# Tuning a nanobody against a gamma-glutamylcyclotransferase

The target is a gamma-glutamylcyclotransferase from Methylococcaceae, or possibly one domain of it. Its binding site combines a largely hydrophobic helical patch with loops rich in acidic, aromatic and proline residues.

Target sequence: MPLNLNRLFVYGSLKRGTDHPMHKRMLRFCSFLEPARMQGYLYQLEGYPGAVQTGDDQWIQGELYRIEQAVGLFDLLDGYEECSKAFKPPHEYTREAIEVITESGQQLRAWVYLYNFSITGRQRIASGCY

Starting nanobody: QVQLVETGGGLVQAGGSLRLSCAASGNTSGITRMGWYRQAPGKQRELVAAIFGNGFILYADSVQGRFTISRDNAKNAVYLQMNSLTPEDTAVYFCNAKAKYYEGPVYARLYWGQGTQVTVSS

All structures and changes in binding here come from computation, not experiment. Numbering is sequential along each chain, and residues belong to the nanobody unless identified as the target's. Each variant is built on the running best and compared with it.

## 1. T28V and R109Y

T28 in CDR1 has no steady contact, and R109 in CDR3 only grazes target E46. Together the substitutions are predicted to weaken binding greatly. No reliable pose emerges, and the sparse original contacts do not explain why.

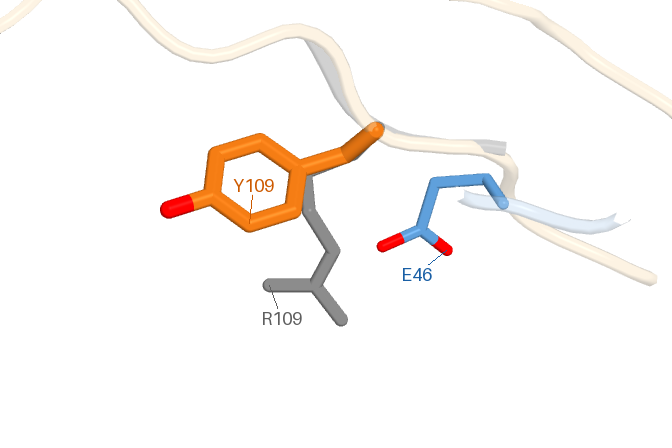
R109Y near target E46, with the old side chain gray, the new one orange and target residues blue. Here and below, any dashes link polar atoms that lie close in one sampled model; the text goes by what most predictions agree on, which may be fewer bonds.

## 2. L58Q and K100N

L58 in CDR2 rests on target P21, M22, R25 and Y80, while K100 in CDR3 forms a salt bridge with target E82. Predicted binding is sharply reduced, and the placement becomes uncertain. A hydrophobic side chain and a charge disappear together, so their effects cannot be separated.

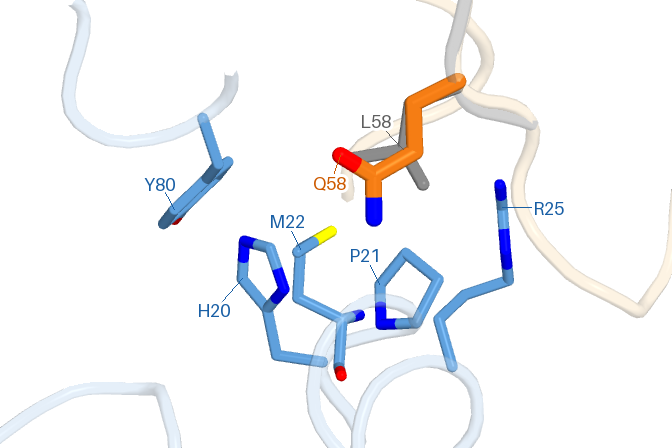
L58Q, laid onto the earlier design's pose, with target P21, M22, R25 and Y80.

## 3. L58F

The same leucine on the helical patch now becomes aromatic. This is computed to be highly unfavorable and yields no dependable pose. Both residues are hydrophobic, suggesting that size or shape matters here.

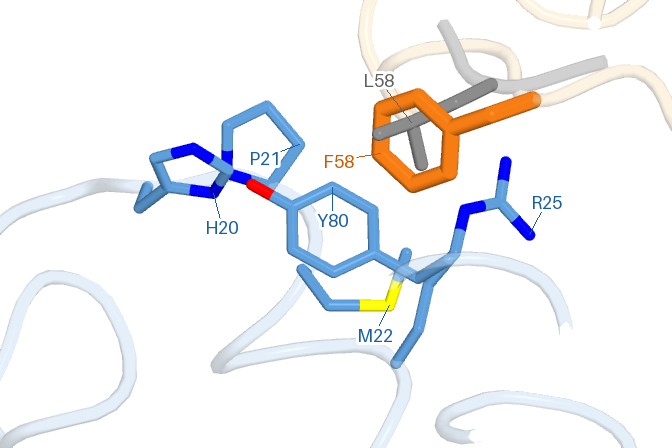
L58F beside target P21, M22, R25 and Y80.

## 4. F56L and V106P

F56 in CDR2 lies against target M22, R25 and L76, and V106 in CDR3 against target P90 and F117. The pair is predicted to strengthen binding and becomes the running best.

L56 contacts target Y80, and P106 retains target F117. Backbone hydrogen bonds appear from I57 to target R25 and from L110 to target E46. K100 reaches target F117, while L58 leaves target P21. The smaller leucine may let CDR2 settle, and proline may stiffen CDR3, but neither is tested alone.

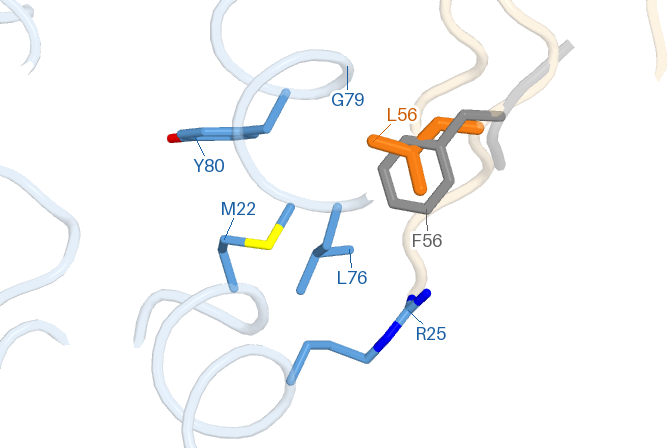
F56L among target M22, R25, L76 and Y80.

## 5. L58D and A108V

L58 now touches target M22 and Y80, while A108 in CDR3 brushes target E46, Y48, E92, F117 and R122. This variant is far inferior by the score and cannot be placed with confidence. Aspartate may be costly to bury on a hydrophobic patch, or valine may crowd its neighbors.

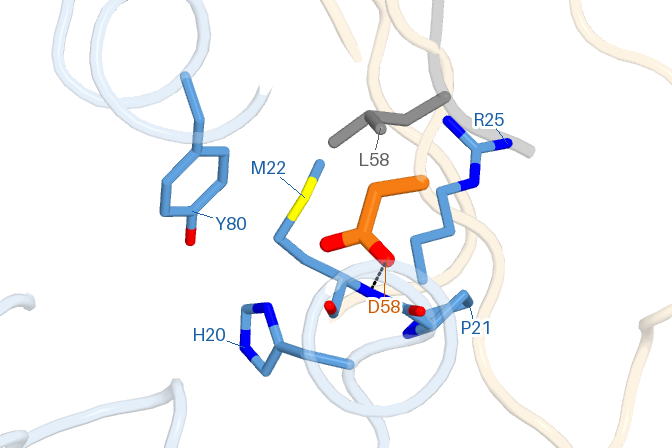
L58D with target M22, R25 and Y80.

## 6. L110H

L110 in CDR3 leans on target E46 and hydrogen-bonds to it through the backbone. Histidine is expected to hurt badly, leaving no trustworthy pose. It has the same backbone groups, so the cause probably lies in how its polar ring fits.

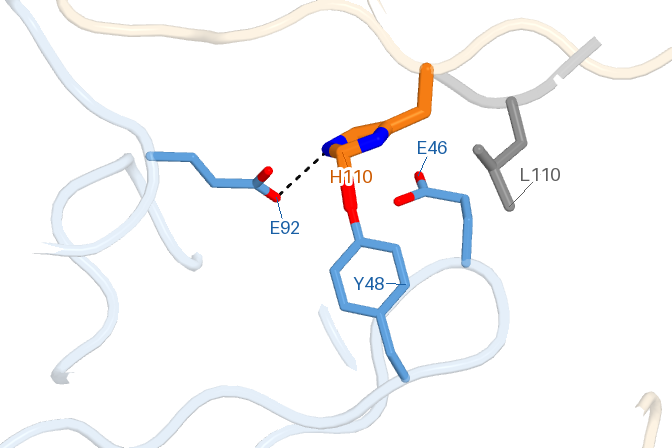
L110H near target E46, Y48 and E92.

## 7. I57M

I57 in CDR2 meets the target through a backbone hydrogen bond to target R25. Predicted binding is essentially unchanged, so isoleucine stays. M57 keeps the bond, and R33 gains a salt bridge with target E82. A contact made by the backbone plausibly leaves some freedom in the side chain.

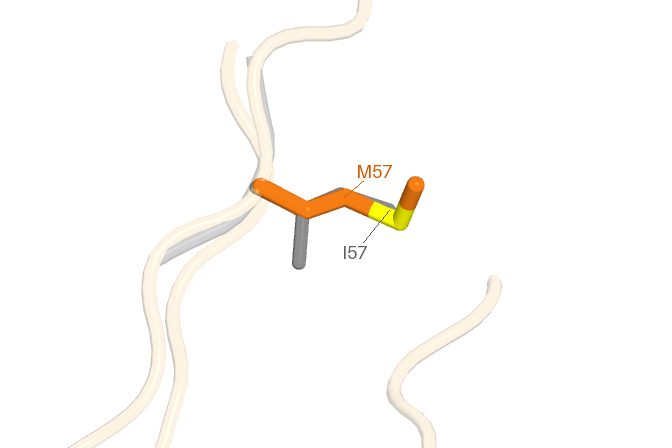
I57M, with no target residue close enough to be drawn.

## 8. L56W

L56 sits against target Y80. Tryptophan is predicted to weaken binding considerably. It reaches target M22, L76 and Y80, but I57 loses its bond to target R25, T32 leaves target F87, and Y102 stops packing against target K88. The bulky ring seems to win local contacts by shifting the wider interface.

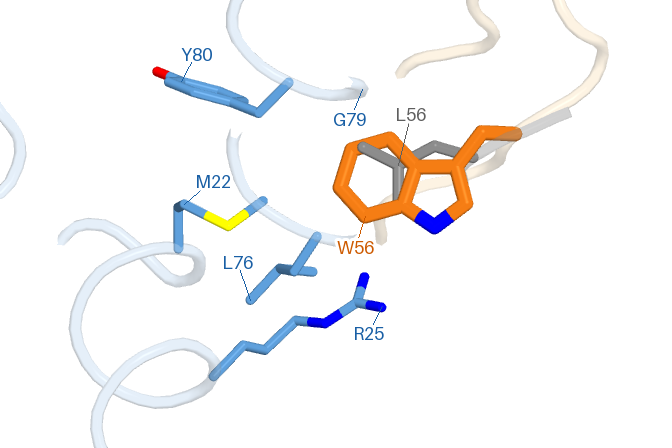
L56W among target M22, L76 and Y80.

## 9. L56S

Here the leucine facing target Y80 becomes small and polar. Predicted binding is heavily reduced, with no convincing pose. Serine probably offers too little nonpolar surface for this patch.

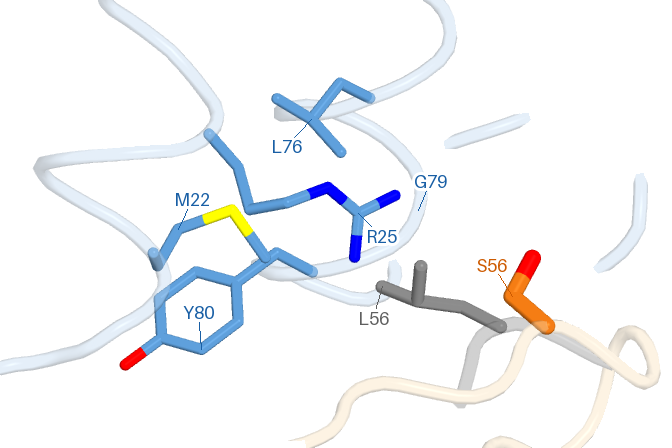
L56S near target M22, L76 and Y80.

## 10. L56I

Isoleucine keeps the volume of L56, which contacts target Y80, but branches nearer the backbone. The swap is computed to be strongly unfavorable. I56 touches target L76 instead, and L110 loses its bond to target E46. Even between isomers, shape appears to matter.

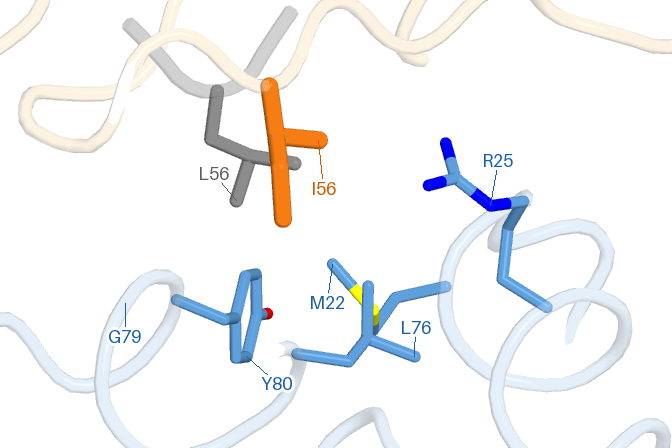
L56I beside target L76 and Y80.

## 11. Y102H

Y102 in CDR3 hydrogen-bonds to the backbone of target K88 and P90 and packs against both, as well as target F117. Histidine is far inferior by the score. It keeps only the packing on target P90, probably because it is too short to make tyrosine's bonds. L110 also loses its bond to target E46, and new salt bridges from R33 and K98 to target E82 do not compensate.

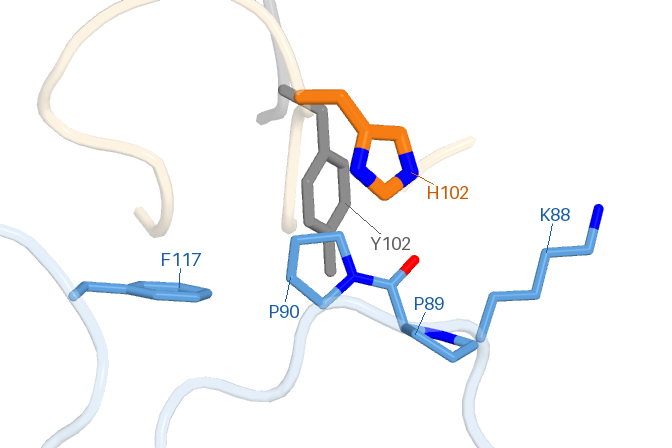
Y102H with target K88, P89, P90 and F117.

## 12. T32Y

T32 in CDR1 hydrogen-bonds to target E82 and touches target F87. Tyrosine is expected to hurt severely, and the pose becomes unreliable. Its hydroxyl sits much farther out, on a ring that may not fit.

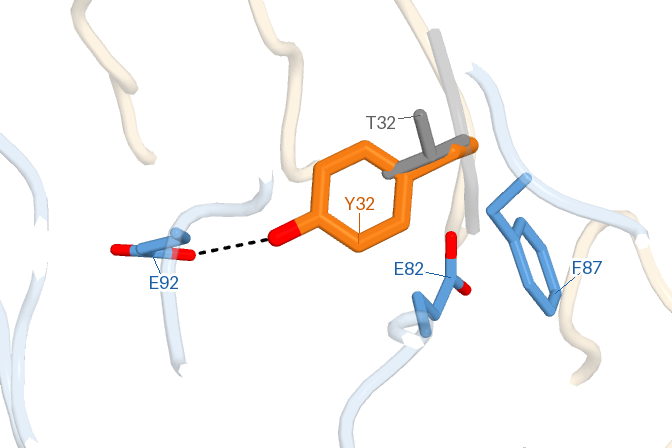
T32Y near target E82, F87 and E92.

## 13. G53I

G53 in CDR2 makes only glancing contact with target F87. Predicted binding is improved, and I53 joins the running best. Isoleucine packs against that ring, likely covering hydrophobic surface that glycine left open. K100 also gains packing on target E82, and P106 on target P90.

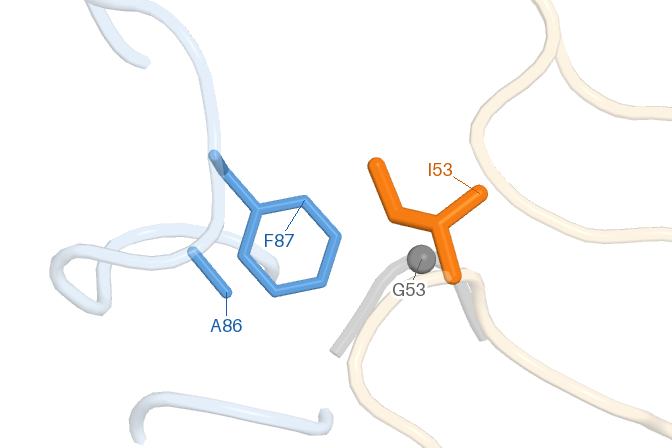
G53I beside target A86 and F87.

## 14. I53N

The isoleucine against target F87 gives way to a polar residue of similar size. This is predicted to weaken binding. N53 still touches the ring, suggesting that the contact works better when it is nonpolar.

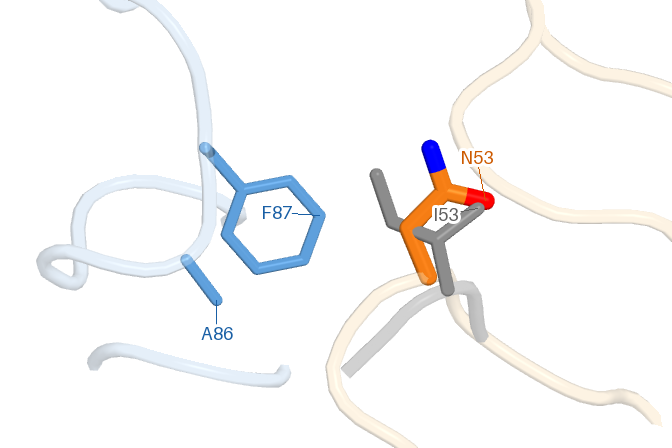
I53N beside target A86 and F87.

## 15. L58F and Y102W

L58 contacts target M22 and Y80, while Y102 packs on and hydrogen-bonds to target K88 and P90. Enlarging both is computed to be very unfavorable.

F58 adds target R25 and L76, F52 reaches target F87, and L56 reaches target G79. W102, however, holds only target P90. Either substitution could be responsible, though L58F has already fared poorly alone.

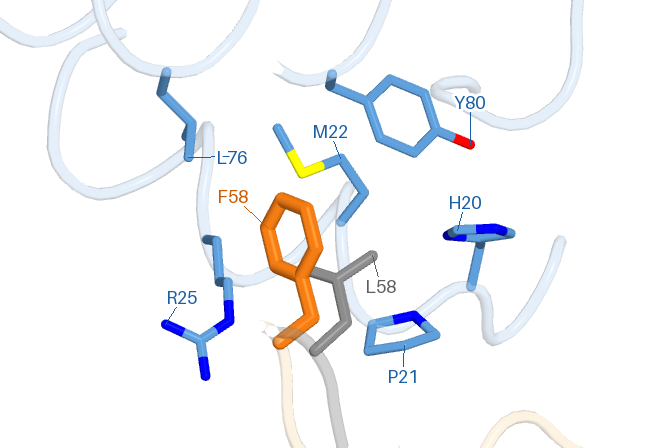
L58F among target M22, R25, L76 and Y80.

## 16. K100R

K100 packs against target E82 and E92 and forms a salt bridge with the former. With arginine, predicted binding is greatly reduced.

R100 gives up the bridge, packs on target F117 and bonds to the backbone of target P90, while Y102 loses its own bond there. Y107 gains target F117, but K98 leaves target Y48 and P106 leaves target P90. Arginine may be competing with Y102 for the same backbone.

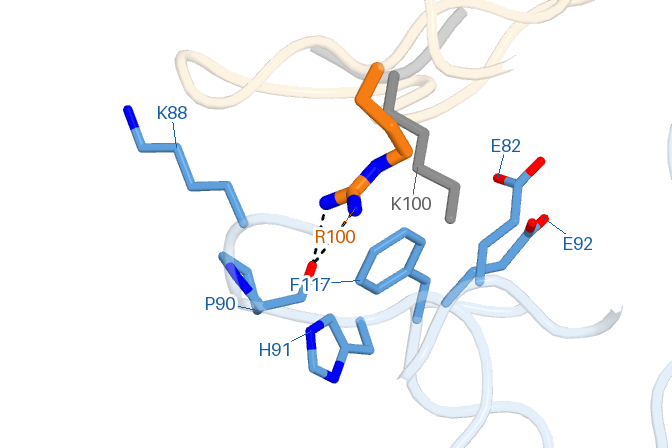
R100 from the K100R substitution, with target E82, P90, E92 and F117.

## 17. N54S

N54 in CDR2 lies against target F87. The smaller serine is inferior by the score. It keeps that contact, so the contacts offer no clear explanation.

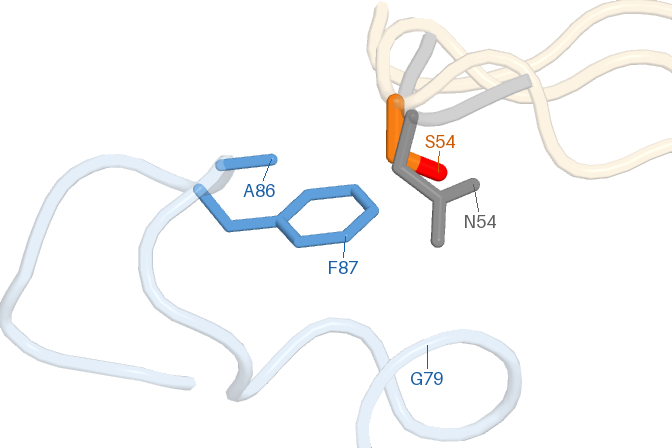
N54S near target G79, A86 and F87.

## 18. K100V

The lysine bridging to target E82 now becomes short and nonpolar. Valine is predicted to strengthen binding and enters the running best.

Like arginine, V100 gives up the bridge and packs on target F117, with K98 leaving target Y48 and P106 leaving target P90. Unlike arginine, it leaves the bonds of Y102 intact, which may explain the difference. R33 and K98 still pair with target E82, so the lysine's charge may be dispensable.

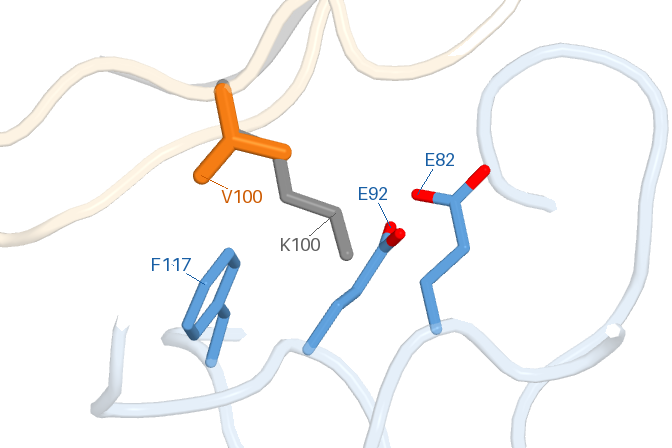
K100V with target E82, E92 and F117.

## What the target wants

The overall best design carries G53I, F56L, K100V and V106P. Its predicted binding is greatly improved over the start, and its modelled interface is confident.

Final nanobody: QVQLVETGGGLVQAGGSLRLSCAASGNTSGITRMGWYRQAPGKQRELVAAIFINGLILYADSVQGRFTISRDNAKNAVYLQMNSLTPEDTAVYFCNAKAVYYEGPPYARLYWGQGTQVTVSS

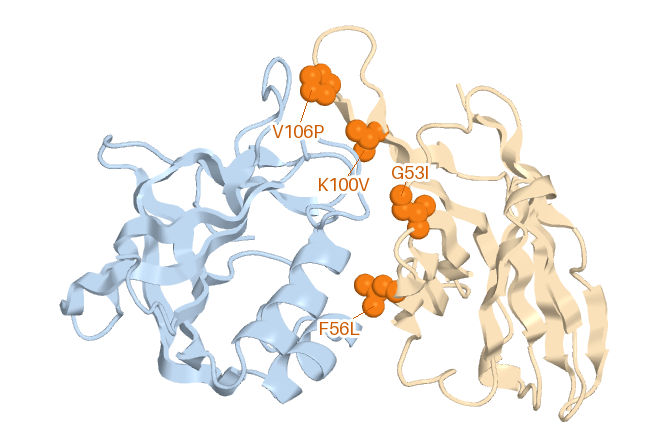
The final complex, with the target pale blue, the nanobody pale orange and the substituted side chains as orange spheres.

On the helical patch around target M22 and Y80, the predictions favor leucines at 56 and 58, alongside F52. At target F87 they favor a hydrophobic residue at 53, flanked by N54 and the small T32. At target F117 they favor compact, nonpolar V100 and P106, although the proline is never tested alone.

The modelled polar anchors are Y102 on the backbone of target K88 and P90, T32 and R33 on target E82, K98 on target E82 and E92, and framework D61 on target K24. The backbones of I57 and L110 hold target R25 and E46. Position 57 tolerates methionine, whereas 110 fares poorly with histidine.

The predictions argue against extra bulk at 32, 56 and 58, polar residues at 53 and 56, isoleucine at 56, arginine at 100, and substitutions that cost Y102 its hydrogen bonds. Overall, they favor side chains that fit closely without disturbing their neighbors' contacts.